# Substitutions in a nanobody directed at a MoaD/ThiS family protein

The target is a MoaD/ThiS family protein from a Saprospiraceae bacterium.

Target sequence: MIIKCFGIAKDITESKDIVIKDQHPESVAELRSFLRDSYPSFNKIPEYMVAVNMEYAPDDQLISENDVIAIIPPVSGG

Starting nanobody, numbered sequentially along the chain: QVQLAESGGGLVQPGGSLRLSCSASGGTDSLWVMGWYRQAPGKQRELVASIPLDDADITNYADSVKGRFTISRDNVEKRVYLEMNNLKPEDTAVYYCNAKAYRREYWGQGTQVTVSS

Predicted starting complex, target first:
């Protein structure tokens, strides 16, 4: 699973890409938990959008290992 | 404030080709992705292709168009193109340019593509 980081998310993860090989999150909600656990600075961002294969996705949307995830933080407010 | 303008639609025979173009203007610096959706009569709007505007190299295609359609971008001018080859009658739809920013989504007016003999 590839997680593409945009804006301040690149600074938090120190990369434009995160690759998860094993035990990937199975939903957008689990992905948000994974990010907070792996990169505590995500708790400092009040909100960010998650896109699955470049479409904004709700938290209950299931995700698979071949999906491309994008983390889109606020541009001007964040 | 972001405005999208499509061009390149039209009538073409099966097996033919068309090239769609979409330009974005206005507050475009916040856009992270642009792409194409289509809607045929009686169907829901569906993704055709999308491409990120940053350094990411990942493109996304609907399974029905893979190998026939190619999306490309010009990040300096905030423009995307859709090269459509080997067109089929089932590709007939209104094609909409789409762009996304944080919590915002923008749509063009649509351009008709008709594949018919």
């Amino acid at each position: 699973m590839i997680i593409k980081c945009f804006g301040i998310a690149k600074d938090i993860t120190e990369s434009k890409d995160i690759v998860i090989k094993d035990q990937h999150p199975e939903s957008v909600a689990e992905l948000r938990s994974f990010l907070r656990d792996s990169y505590p600075s995500f708790n400092k961002i009040p909100e960010y959008m998650v896109a699955v294969n470049m479409e904004y996705a709700p938290d209950d949307q299931l995700i698979s290992e071949n999906d491309v995830i994008a983390i889109i933080p606020p541009v001007s407010g964040g | 404030q972001v405005q999208l303008a499509e061009s390149g639609g039209g009538l073409v025979q099966p097996g033919g080709s068309l090239r769609l173009s979409c330009s974005a203007s206005g507050g475009t610096d916040s856009l992270w992705v642009m792409g194409w959706y289509r809607q045929a009569p009686g169907k829901q709007r569906e993704l055709v292709a999308s491409i990120p505007l940053d350094d990411a190299d990942i493109t996304n295609y609907a399974d029905s168009v893979k190998g026939r359609f190619t999306i490309s971008r010009d990040n300096v001018e905030k423009r995307v193109y859709l090269e459509m080859n080997n067109l089929k009658p089932e590709d007939t739809a209104v094609y909409y340019c789409n762009a996304k920013a944080y919590r915002r989504e923008y749509w063009g007016q649509g351009t008709q593509v008709t594949v018919s003999s």

All structures and outcomes here are computational predictions, untested by experiment.

## The CDRs and the target's M54–Y56 loop

The modelled interface after P52L+Y102F is plausibly more stable than the starting one. In CDR3, F102 gives up the tyrosine's hydrogen bond to target E47 but still lies against target E47, Y48, M49, I72, P73 and P74, suggesting that the ring matters more than its hydroxyl. In CDR2, L52 touches target M54, as proline does. Neither substitution can be credited alone, and both are carried forward.

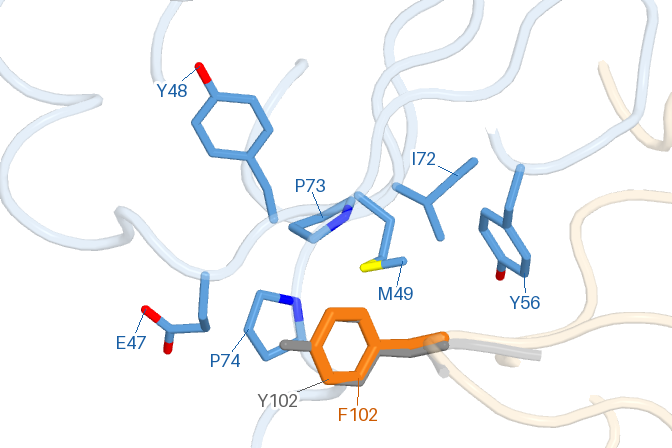
Y102F is shown with the old side chain in gray, the new in orange, and target E47, Y48, M49, Y56 and I72–P74 in blue. In every panel, a dashed line is a polar contact in that particular model; the description keeps to bonds found in a majority of the models.

T59W+K100R, applied to the best design so far, yields a predicted looser binder. In CDR2, position 59 only grazes target M54, before and after. In CDR3, R100 gains a hydrogen bond to the target's M54 backbone and a salt bridge with target E55, while framework Y37 loses its hydrogen bond to that glutamate. Arginine may simply displace a useful partner. The pair is dropped.

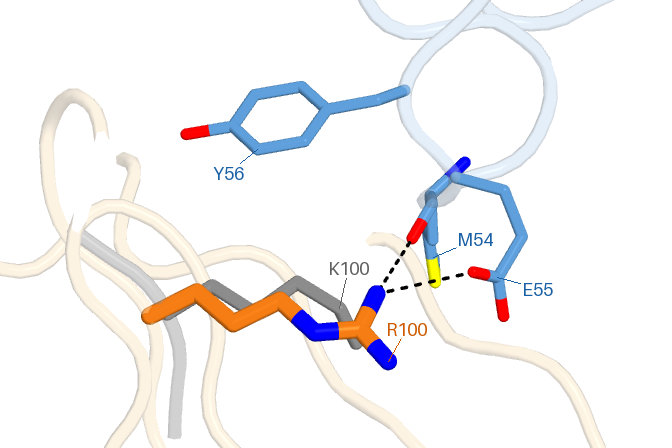
K100R is shown beside target M54, E55 and Y56.

Our model suggests that V33A+A101K enhances recognition of the target. In CDR1, A33 loses steady contact with target M54, but binder S50 now meets that methionine and L52 reaches target K4 and F6, perhaps because alanine leaves CDR2 room to settle. In CDR3, position 101 keeps its hydrogen bond to target Y56, made through the backbone. Both substitutions are retained.

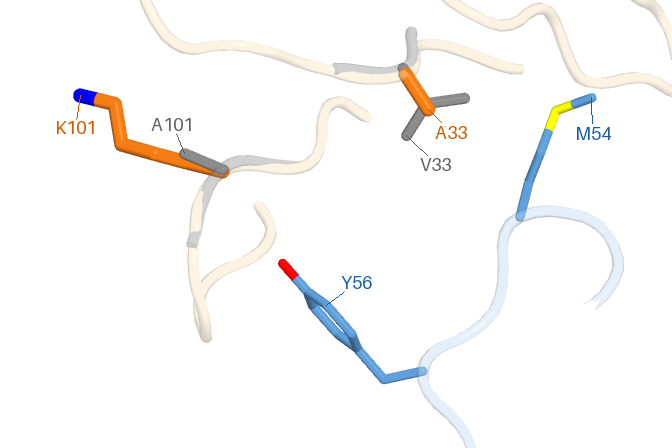
A101K and V33A are shown with target M54 and Y56.

After D57S+R104I, the computed interface is plausibly more stable. Neither S57 in CDR2 nor I104 in CDR3 steadily touches the target, and of the original pair only R104 brushes it, at Y56. The effect may be indirect: binder W32, A33 and Y37 gain packing against target A70, M54 and E55, respectively, although D54 and I58 lose contacts with target K4. This mutant becomes the best design so far.

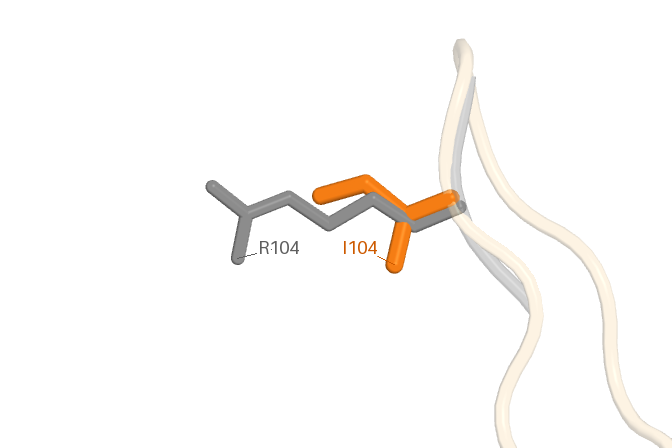
R104I is shown with no target residue near enough to draw.

W32Y+S50T yields what is predicted to be a far looser binder. In CDR1, W32 spans target F6, A51, M54, Y56, A70 and I72 and hydrogen-bonds to Y56. The smaller tyrosine picks up target M49 but abandons M54, Y56 and A70. Since T50 preserves the CDR2 contact with target M54, losing the broad indole ring is the likelier cause. Neither substitution is kept.

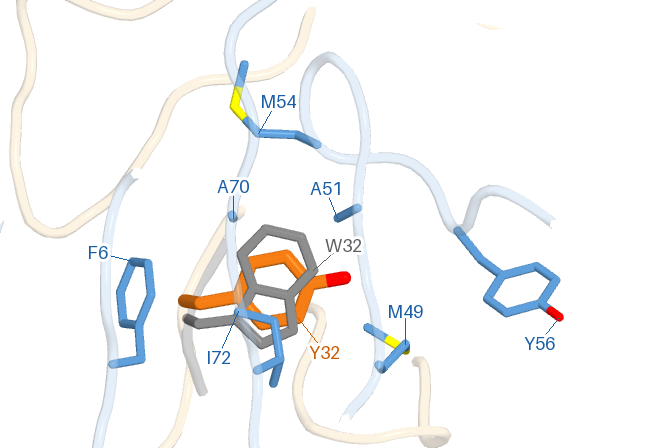
W32Y is shown among target F6, M49, A51, M54, Y56, A70 and I72.

## CDR3 and the binder residues around target M54

The model suggests that L52G+R103K greatly hinders recognition. In CDR3, K103 retains arginine's contacts and adds a salt bridge with target E47. Glycine, however, forfeits leucine's packing against target K4, F6 and M54. New salt bridges, here and in CDR2, apparently cannot replace that nonpolar surface, and the mutant is set aside.

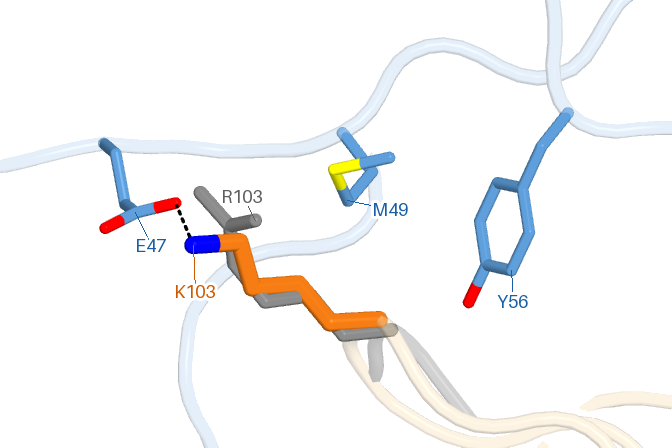
R103K is shown with target E47, M49 and Y56.

With A33P+F102I, the predicted interface is plausibly far less stable. The mutant cannot be placed reliably on the target, so its contacts offer no explanation. Proline could distort the backbone beside binder W32, and isoleucine lacks the flat ring of F102. Both are discarded.

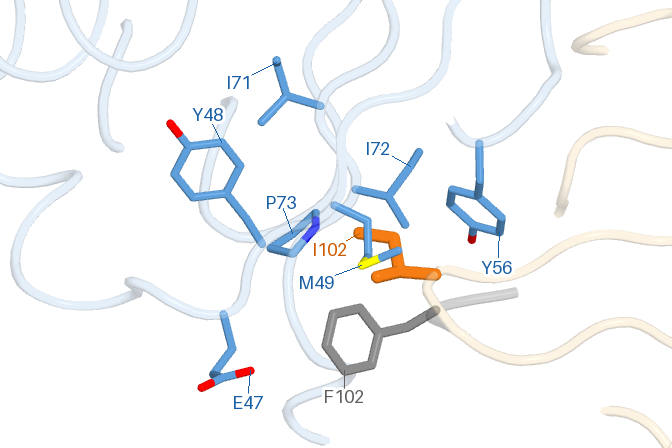
F102I is laid onto the earlier design's pose, beside target E47–M49, Y56 and I71–P73.

A33V+R103W is expected to yield a much looser binder. V33 touches target M54, as alanine does. W103 spreads from target M49 across the I72–P74 patch that binder F102 otherwise occupies, while K100 and K101 lose their hydrogen bonds to target M54 and Y56. Tryptophan seems to pull CDR3 out of register, and the pair is not adopted.

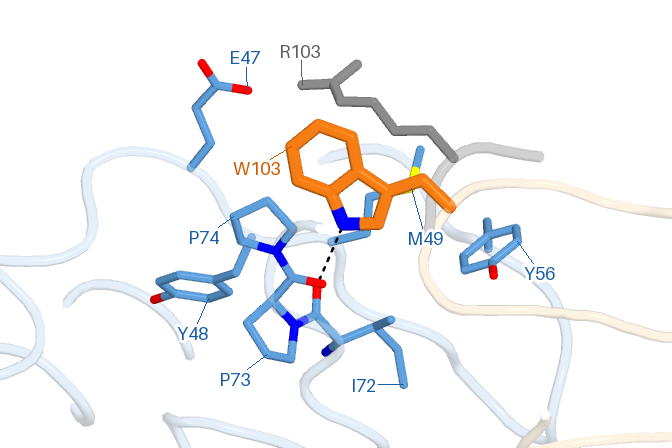
R103W is shown with target E47–M49, Y56 and I72–P74.

In the model, A33L+I51F strongly hinders recognition. L33 still meets target M54, which CDR2 position 51 only skims in either form. Binder W32 loses target A70 and Y37 loses target E55, suggesting that the added bulk displaces neighbouring contacts. The best design so far stands.

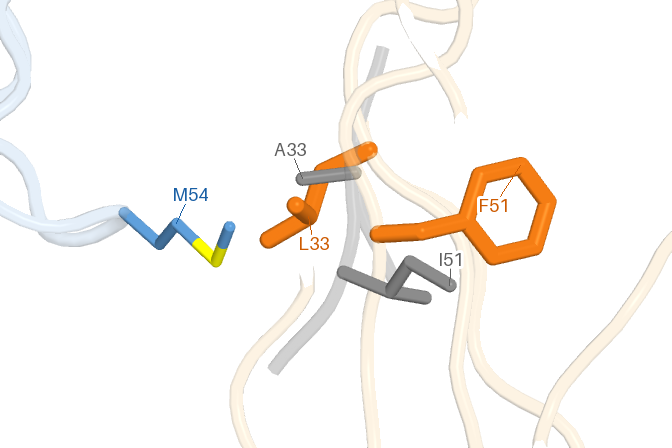
A33L and I51F are shown with target M54.

The computed interface after S30M+L52N is plausibly much less stable. In CDR1, methionine keeps serine's contact with target V75. N52 loses target K4 and scarcely reaches F6 and M54, consistent with a polar amide being a poor match for these nonpolar side chains. Neither substitution is retained.

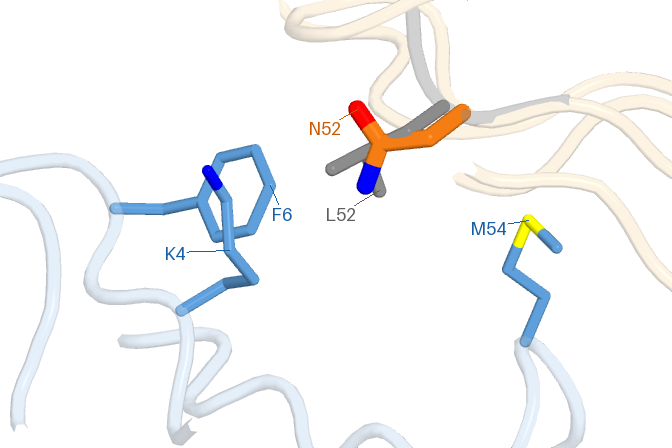
L52N is shown with target K4, F6 and M54.

## The target's strands and the I72–P74 patch

I58Y+F102S yields a far looser binder in the prediction. In CDR2, Y58 extends isoleucine's contact with target V68 to I2 and K4. S102 makes a backbone hydrogen bond to target Y56 but surrenders the ring's packing around target M49 and I72–P74, which probably outweighs the gain. The mutant is dropped.

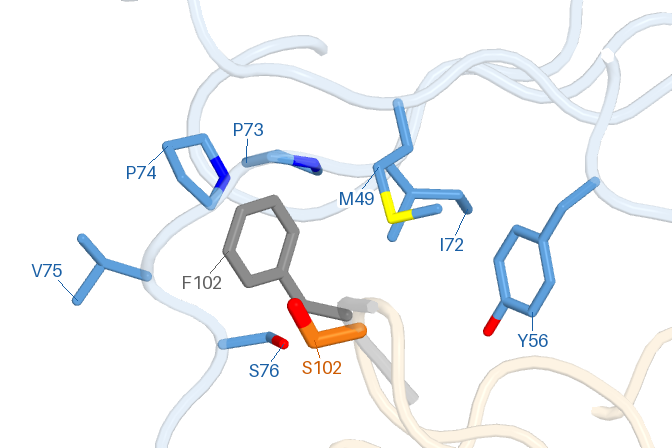
F102S is shown with target M49, Y56 and I72–S76.

Our model suggests that W32Y+L52I severely hinders recognition. No dependable binding geometry emerges, and the pair is discarded. Both mutants containing W32Y fare badly, which points toward a need for tryptophan, although neither isolates it.

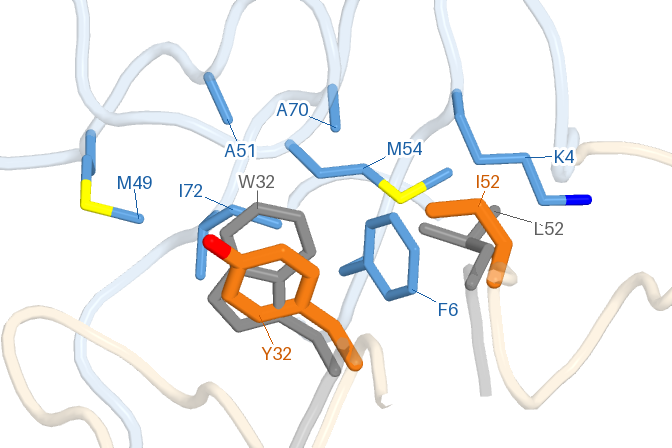
W32Y and L52I are shown with target K4, F6, M49, A51, M54, A70 and I72.

Following A33W+S50N, the modelled interface is plausibly far less stable. Binder A33 and S50 both lie against target M54, where larger residues may not fit, but the mutant's placement is too uncertain to confirm this. The small residues stay.

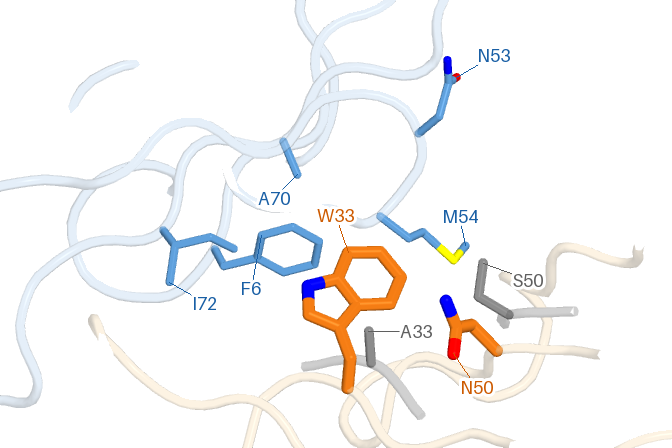
A33W and S50N are shown with target F6, N53, M54, A70 and I72.

L52Y+D55Q is predicted to yield a much looser binder. Y52 adds target V68 and A70 to leucine's contacts, but binder I58 loses target V68 and A33 loses target M54, as though the ring crowds them out. Neutral Q55 removes a CDR2 salt bridge to target K4; binder D54 takes it over but approaches the like-charged target D17. Neither substitution is kept.

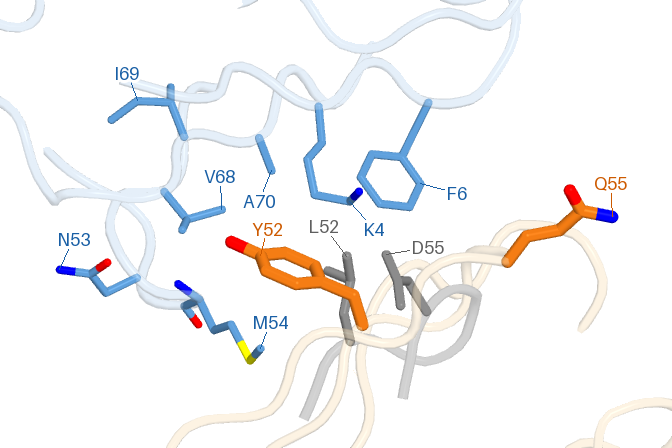
L52Y and D55Q are shown with target K4, F6, N53, M54 and V68–A70.

## The CDR2 and CDR3 sides of the interface

The model indicates that S50I+D54I greatly hinders recognition. The isoleucines preserve the CDR2 contacts with target M54 and F6, respectively, yet binder W32, A33 and I58 lose target A70, M54 and V68. Branched side chains may wedge the surfaces apart, and the mutant is set aside.

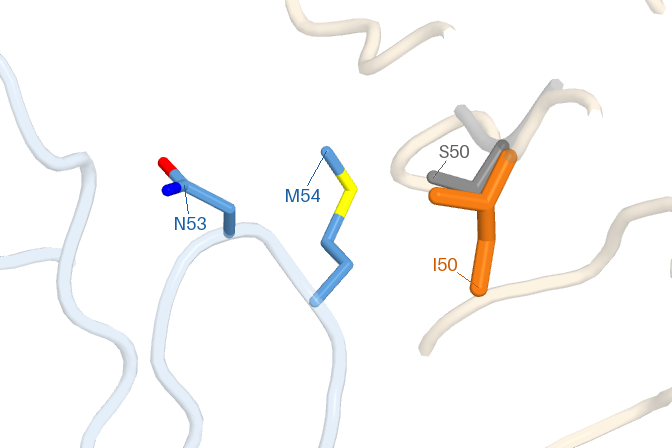
S50I is shown with target N53 and M54.

The predicted interface after I58R+E105H is plausibly far less stable. R58 still rests on target V68, and CDR3 position 105 remains in marginal contact with target Y56, so the local contacts explain little. Elsewhere, binder W32, A33 and Y37 lose packing against target A70, M54 and E55. The pair is dropped.

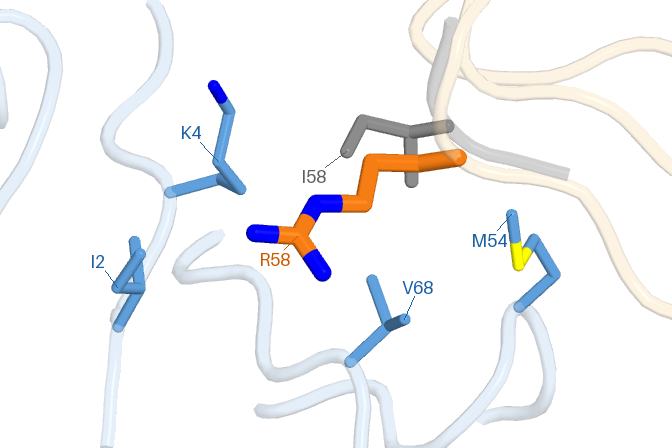
I58R is shown with target I2, K4, M54 and V68.

K101G+F102V yields a binder computed to be far looser. G101 keeps the backbone hydrogen bond to target Y56, while V102 holds target I72 and P74 and gains V75 but loses E47, M49 and P73. Binder K100 and R103 also lose hydrogen bonds to target M54 and Y56. A smaller anchor and a more flexible loop may both contribute, and neither substitution is adopted.

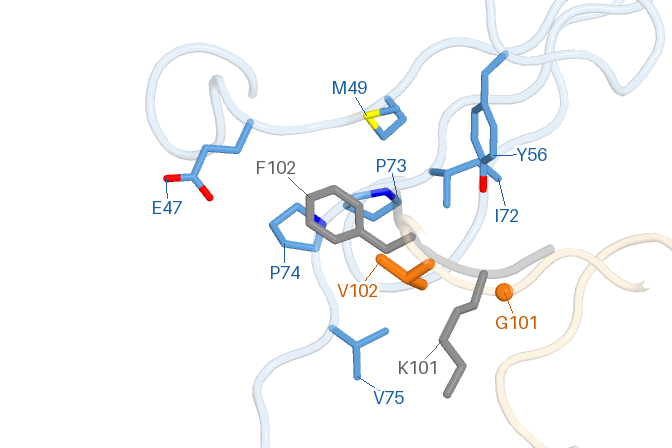
F102V and K101G are shown with target E47, M49, Y56 and I72–V75.

## The interface as a whole

The best design overall carries V33A+P52L+D57S+A101K+Y102F+R104I. It is predicted to be a far better binder than the starting nanobody, with moderate confidence in its modelled interface.

Final sequence: QVQLAESGGGLVQPGGSLRLSCSASGGTDSLWAMGWYRQAPGKQRELVASILLDDASITNYADSVKGRFTISRDNVEKRVYLEMNNLKPEDTAVYYCNAKKFRIEYWGQGTQVTVSS

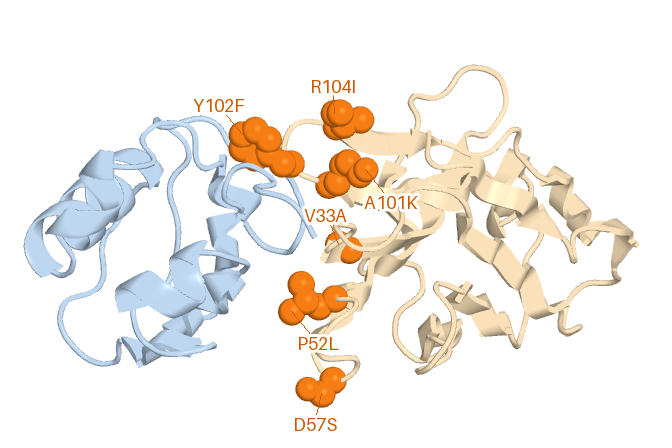
The final complex is shown with the target in pale blue, the binder in pale orange and the side chains that differ from the start as orange spheres.

The predictions favor a binder built on aromatic anchors: tryptophan at 32, covering the target surface around F6, A51, Y56 and A70, and phenylalanine at 102, against target M49 and I72–P74. Around target M54 they favor small residues at binder positions 33 and 50 and leucine at 52. Polar contacts complete the interface, with binder Y37 bonding to target E55, D55 pairing with target K4, N60 and K100 reaching the target backbone at N53 and M54, and the CDR3 backbone holding target Y56.

Because the substitutions come in pairs, preferences at single positions remain inferences. With that limit, the predictions argue against shrinking either anchor, crowding target M54, placing glycine, a polar residue or a large ring at binder position 52, or adding a competing aromatic at 103. They favor preserving the fit of the anchors and their neighbours over adding salt bridges or packing at its expense.